Researcher: What surface does the binder cover? The target is a PH domain-containing protein from an Acidobacteriota bacterium, possibly just one domain of it.

Target: MLQLSPADCLFVEVRVDQTETAYTLSKIQGGTKEEEARDEWVRAKDQLAQFYAEEQKGRADSTAASGV

Starting 93-residue minibinder: MSPRLARQFEAKIANVEGKVEELIEEFGFRPGDARRLRRELQRQVDFIRATMRASEGLSDRAAFRRVRAAFQEALPILFGALIETKERLEASQ

Predicted starting complex, target first:
Amino acid sequence: MLQLSPADCLFVEVRVDQTETAYTLSKIQGGTKEEEARDEWVRAKDQLAQFYAEEQKGRADSTAASGV
Amino acid sequence: MSPRLARQFEAKIANVEGKVEELIEEFGFRPGDARRLRRELQRQVDFIRATMRASEGLSDRAAFRRVRAAFQEALPILFGALIETKERLEASQ
Repeated sequence: MLQLSPADCLFVEVRVDQTETAYTLSKIQGGTKEEEARDEWVRAKDQLAQFYAEEQKGRADSTAASGV
Repeated sequence: MSPRLARQFEAKIANVEGKVEELIEEFGFRPGDARRLRRELQRQVDFIRATMRASEGLSDRAAFRRVRAAFQEALPILFGALIETKERLEASQ
């Protein structure tokens, strides 16, 4: 089962940080290299947002279950 | 700090080192400029690694924040040196 743990959240944050650094350095090159790096950074941020959205959904589901 | 997180910091260092070498090669910096950039890179990597050593006893969350801050201090220095060198080369051509 693919369930994200708090440790997995940290490493998603690590990925966002890595891609942000790559994007910053790619600005010196510009063009396609910069665009590719920006897209990777955006993808990493989207993955982090998905993690938080699933965490919030899991919390809401747990609250609903205890309400039964 | 966990071995998994330490590996990620080393991978990031390697990626920064690789990007600096890529830029030196792509822009054709003069040997003196390339040597200066590599020396600056070494100074900043040394600083980041010292921070990693100081963070070995910390939780992964705390180590990440501290080492990330070290990168945030180091990378603008490297970025600035690269931009300055690129601008000087372009002005000379």

Modeller: It covers a helical face running from target P6 to K33, where the hydrophobic L10, F11, V14, L25 and I28 lie among polar and charged residues. Binder helices 1 and 3 rest against it. None of these binders has been made or assayed, so structures and binding effects alike are predictions.

Researcher: Each step makes one binder substitution in the working design, the best so far. What does R61K do?

Modeller: Computed binding goes down. In helix 3, R61 lies against target L10 and forms a salt bridge with E13. Lysine keeps the charge but loses the bridge and only grazes L10, suggesting that arginine's reach and broad tip matter.

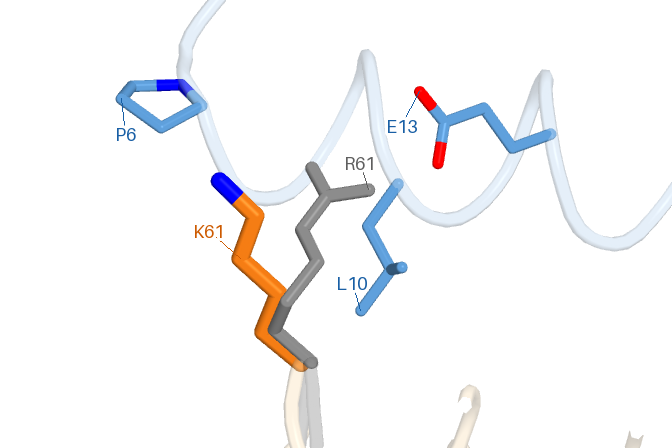
R61K near target P6, L10 and E13, with the old side chain gray, the new one orange and target residues blue. Each close-up shows one of several predicted models, with close polar atoms joined by dashes; a bond that most other predictions lack is treated as absent in the text.

Researcher: And S2N, in the loop before helix 1?

Modeller: It ranks worse. Serine only brushes target F11, and asparagine makes no lasting contact. Binder D60 also loses target L10, but these small changes offer no clear explanation.

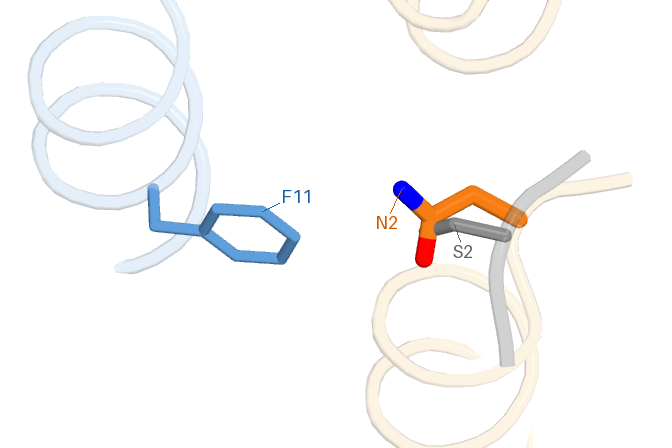
S2N beside target F11.

Researcher: What about R4H, in helix 1?

Modeller: It is predicted to destabilize the complex greatly. R4 rests against the ring of target F11, an arrangement that suits a long, positive side chain. With histidine, the binder's placement is too uncertain to describe new contacts.

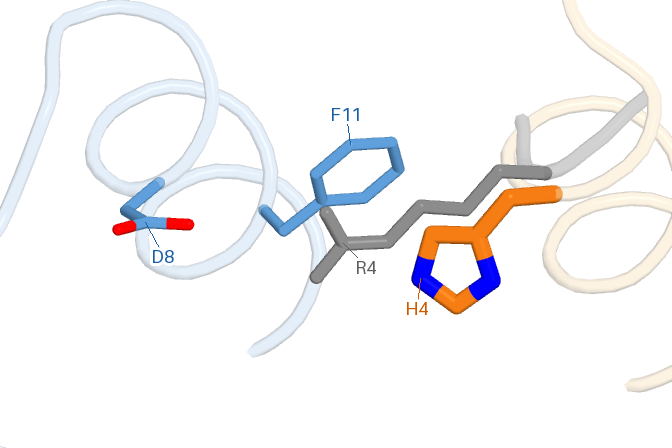
R4H with target D8 and F11.

Researcher: How does K86H fare in helix 3?

Modeller: It ranks far worse. K86 lies against target I28, while histidine holds no stable contact. Lysine's flexible carbon chain may cover that hydrophobic residue in a way the shorter ring cannot.

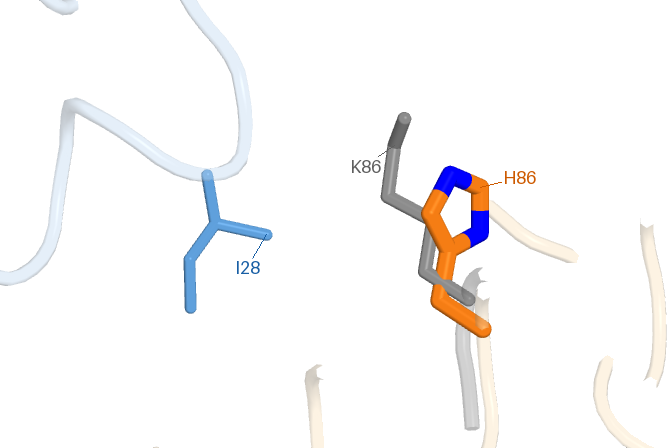
K86H beside target I28.

Researcher: What happens with K12N, in helix 1?

Modeller: It outperforms in silico and joins the working design. K12 made a salt bridge with target D17 and both touched and hydrogen-bonded to T21. Asparagine gives these up and sits against Q18. Binder L75 gains target T24 and L25, while binder F79 loses L25 and binder Q8 loses a backbone hydrogen bond with Q18. The smaller residue may let the helices settle more favorably.

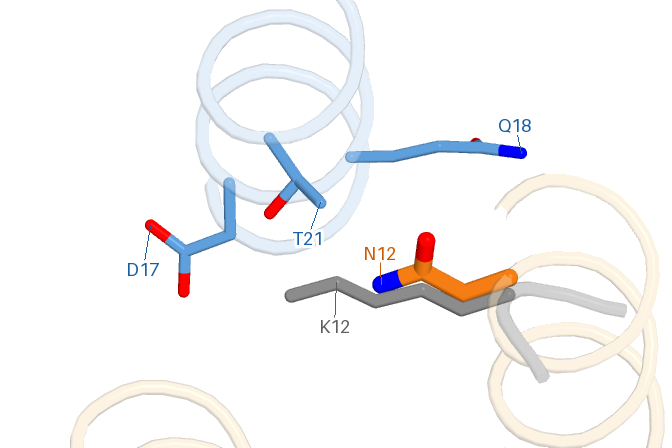
K12N with target D17, Q18 and T21.

Researcher: With N12 in place, what does F64N do?

Modeller: Computed binding drops sharply. From helix 3, F64 spans target L10, E13, V14 and D17. Asparagine keeps L10 and hydrogen-bonds to E13 but leaves V14 and D17, and contacts shift along both helices. A short, polar side chain probably covers this partly hydrophobic patch poorly.

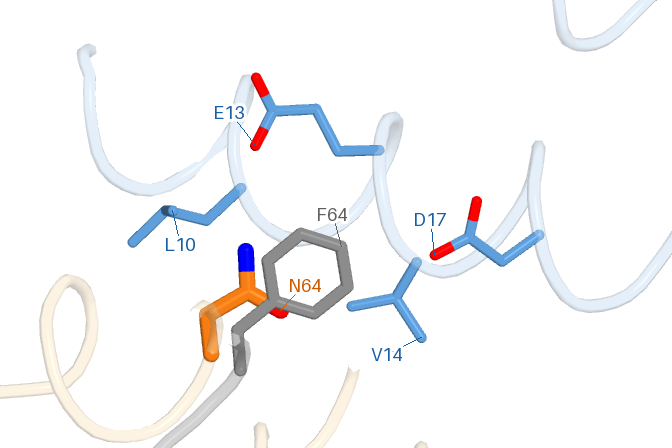
F64N with target L10, E13, V14 and D17.

Researcher: And R68W, one turn along?

Modeller: It underperforms by a wide margin in silico. R68 lies against target D17. Tryptophan does too, adding a hydrogen bond, and binder E26 gains a salt bridge with target K33, though binder R61 loses L10. The likely costs are extra bulk and the loss of positive charge beside an aspartate.

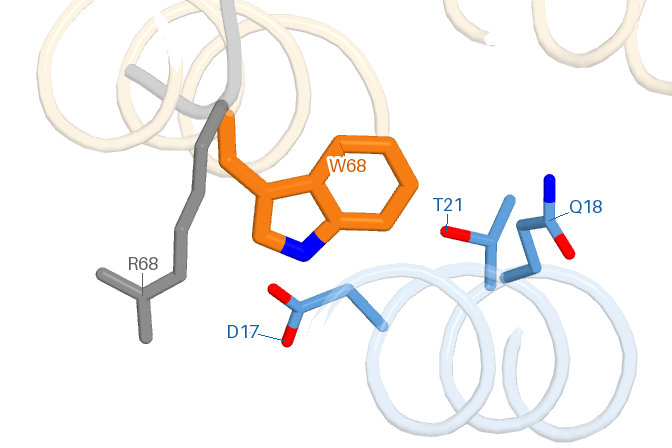
R68W with target D17, Q18 and T21.

Researcher: Back in helix 1, what about K19Y?

Modeller: It ranks worse. K19 touches target L25 and hydrogen-bonds to Q29. Tyrosine keeps both and also presses against S26 and Q29, while binder E22 loses its hydrogen bond to Q29. The broader contact brings no benefit, and the cause is unclear.

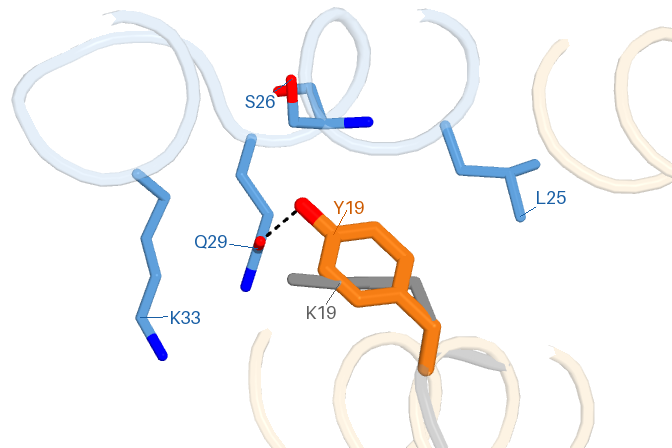
K19Y with target L25, S26, Q29 and K33.

Researcher: And K19Q, at the same position?

Modeller: It is predicted to stabilize the complex and is carried forward. Glutamine keeps target L25 and trades the Q29 hydrogen bond for one to the backbone of A22, also nestling against that alanine. Binder E22 loses its Q29 bond here too, so that loss alone cannot explain tyrosine's result. Reaching A22 is the plausible gain.

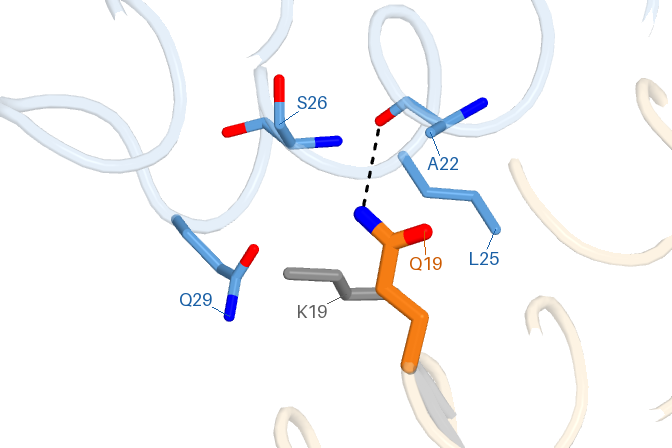
K19Q with target A22, L25, S26 and Q29.

Researcher: Now that the working design has N12 and Q19, what does F64R do?

Modeller: Computed binding is about level, so F64 stays. Arginine keeps target L10, gives up E13 and V14, and forms a salt bridge with D17. Binder Q8 moves from target V14 to F11. The long chain and charge pairing may make up for the ring, as asparagine could not.

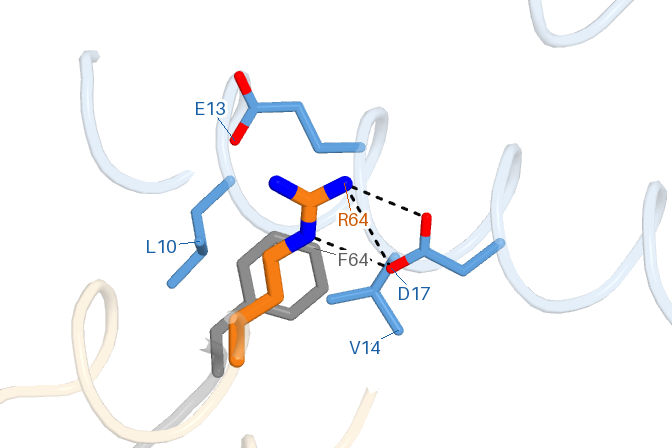
F64R with target L10, E13, V14 and D17.

Researcher: What about N15H, in helix 1?

Modeller: It ranks about the same and is not kept. Asparagine skims target Q18, and histidine skims Q18 and A22. Neither engages firmly, which fits a peripheral position.

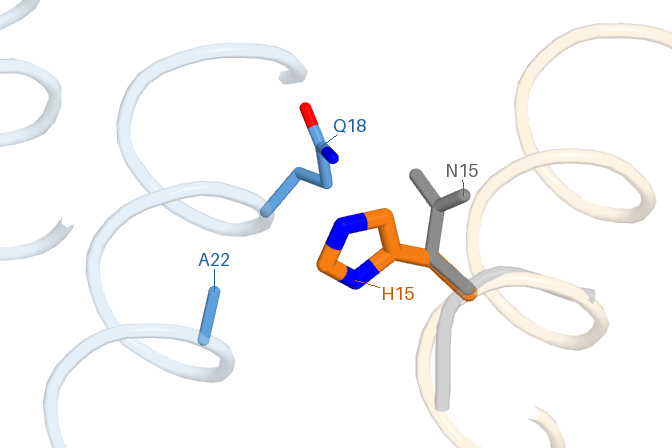
N15H with target Q18 and A22.

Researcher: How does L75H do in helix 3?

Modeller: It is predicted to destabilize the complex severely. Leucine fits against target T21, T24 and L25. Histidine keeps only T21, albeit with a hydrogen bond, and binder F64 loses target D17. A polar ring seems a poor match for the methyl groups here.

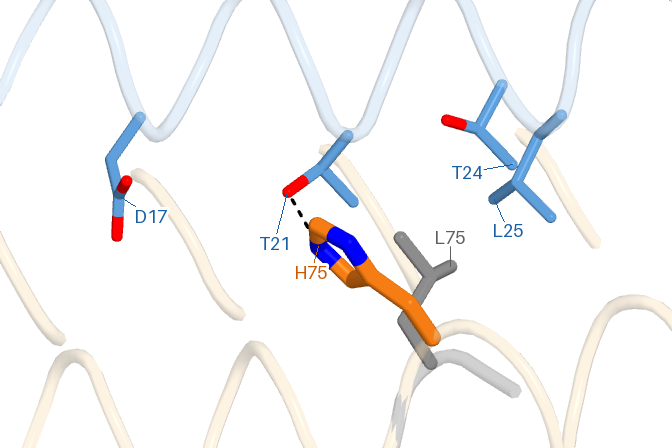
L75H with target D17, T21, T24 and L25.

Researcher: And F64I?

Modeller: It performs about equally in silico, and F64 remains. Isoleucine keeps the hydrophobic target residues L10 and V14 while releasing E13 and D17. Binder R68 gains a salt bridge with E13, and binder Q8 again swaps V14 for F11. An aromatic ring appears optional, given enough nonpolar surface.

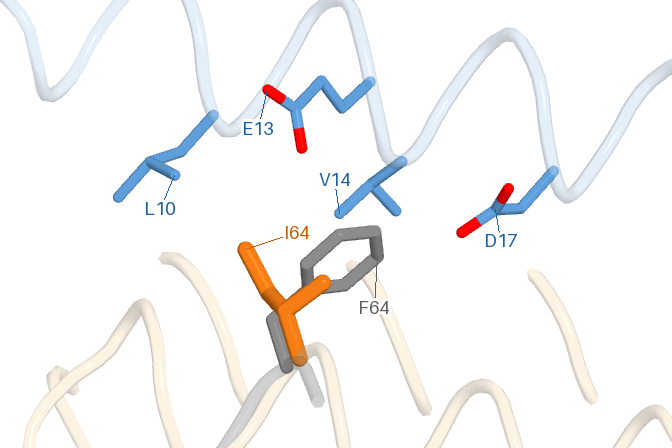
F64I with target L10, E13, V14 and D17.

Researcher: What does E26N do in helix 1?

Modeller: Computed binding goes down. Glutamate hydrogen-bonds to target Q29, which the shorter asparagine hardly reaches. Binder F27 slides from target I28 to Q29, and binder F64 and L75 lose D17 and T24 respectively, although binder F79 regains L25. The bond may help keep the helices aligned.

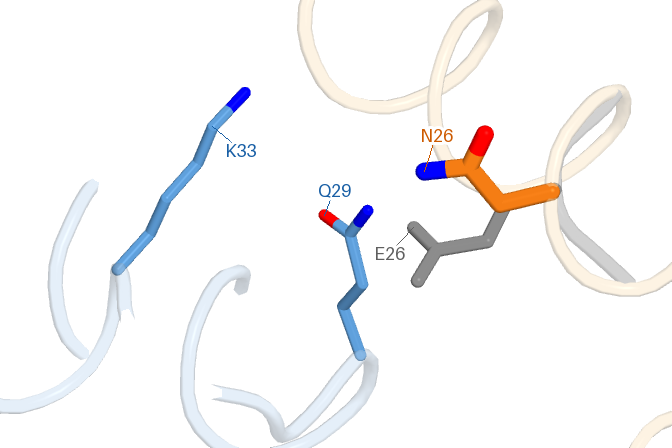
E26N with target Q29 and K33.

Researcher: What about Q19H?

Modeller: The ranking is essentially unchanged, so Q19 stays. Histidine loses the bond to the target A22 backbone but still touches A22 and L25, adds S26 and hydrogen-bonds to Q29. Contact with A22, which lysine and tyrosine lack, may matter more than which hydrogen bond forms.

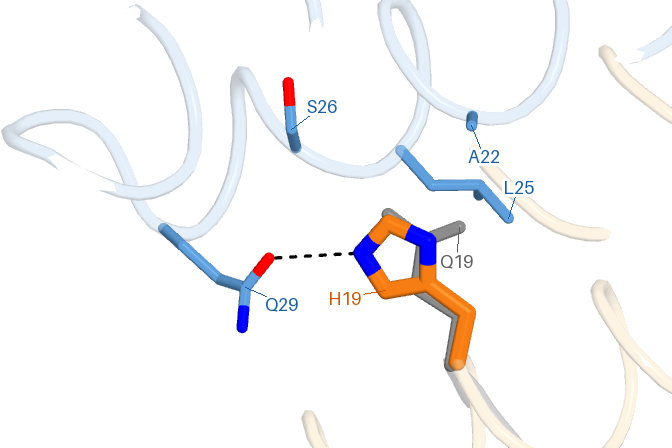
Q19H with target A22, L25, S26 and Q29.

Researcher: And Q8Y, in helix 1?

Modeller: It underperforms in silico. Glutamine touches target V14 and hydrogen-bonds to Q18. Tyrosine keeps V14 and adds F11 but loses that bond, and the extra hydrophobic contact apparently does not compensate.

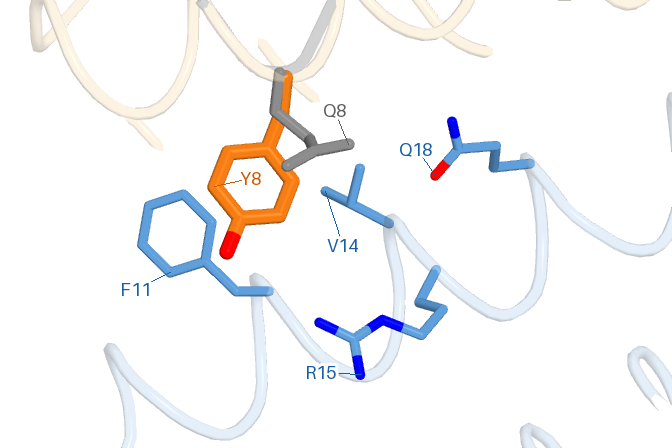
Q8Y with target F11, V14, R15 and Q18.

Researcher: Which design comes out best overall?

Modeller: The one carrying K12N and K19Q. It ranks far better than the start, and its interface is predicted with confidence.

Final design: MSPRLARQFEANIANVEGQVEELIEEFGFRPGDARRLRRELQRQVDFIRATMRASEGLSDRAAFRRVRAAFQEALPILFGALIETKERLEASQ

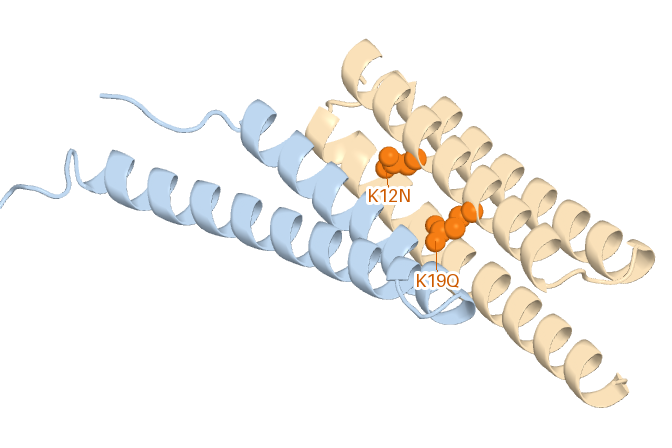
The whole final complex, with the target pale blue, the binder pale orange and the side chains that differ from the start as orange spheres.

Researcher: So what does this target want from a binder?

Modeller: At one end, the predictions favor arginine at binder positions 4, 61 and 68, facing target F11, E13 and D17 respectively. Position 64 needs a substantial side chain over target L10, with phenylalanine, isoleucine and arginine about equal.

In the middle, they favor leucine at binder position 75 against target T21, T24 and L25. Neutral polar residues suit helix 1 here: Q8 and N12 beside target Q18, and glutamine or histidine at 19, reaching target A22.

At the other end, binder E26 hydrogen-bonds to target Q29 and binder K86 covers target I28. Binder L23, F27, F79, L82 and I83 also surround I28, though no step varies them.

The predictions argue most strongly against histidine at binder positions 4, 75 and 86, asparagine at 64 and tryptophan at 68. They also disfavor tyrosine at 8 or 19, asparagine at 2 or 26, and lysine at 61. An added hydrogen bond or a wider contact is no guarantee of better computed binding.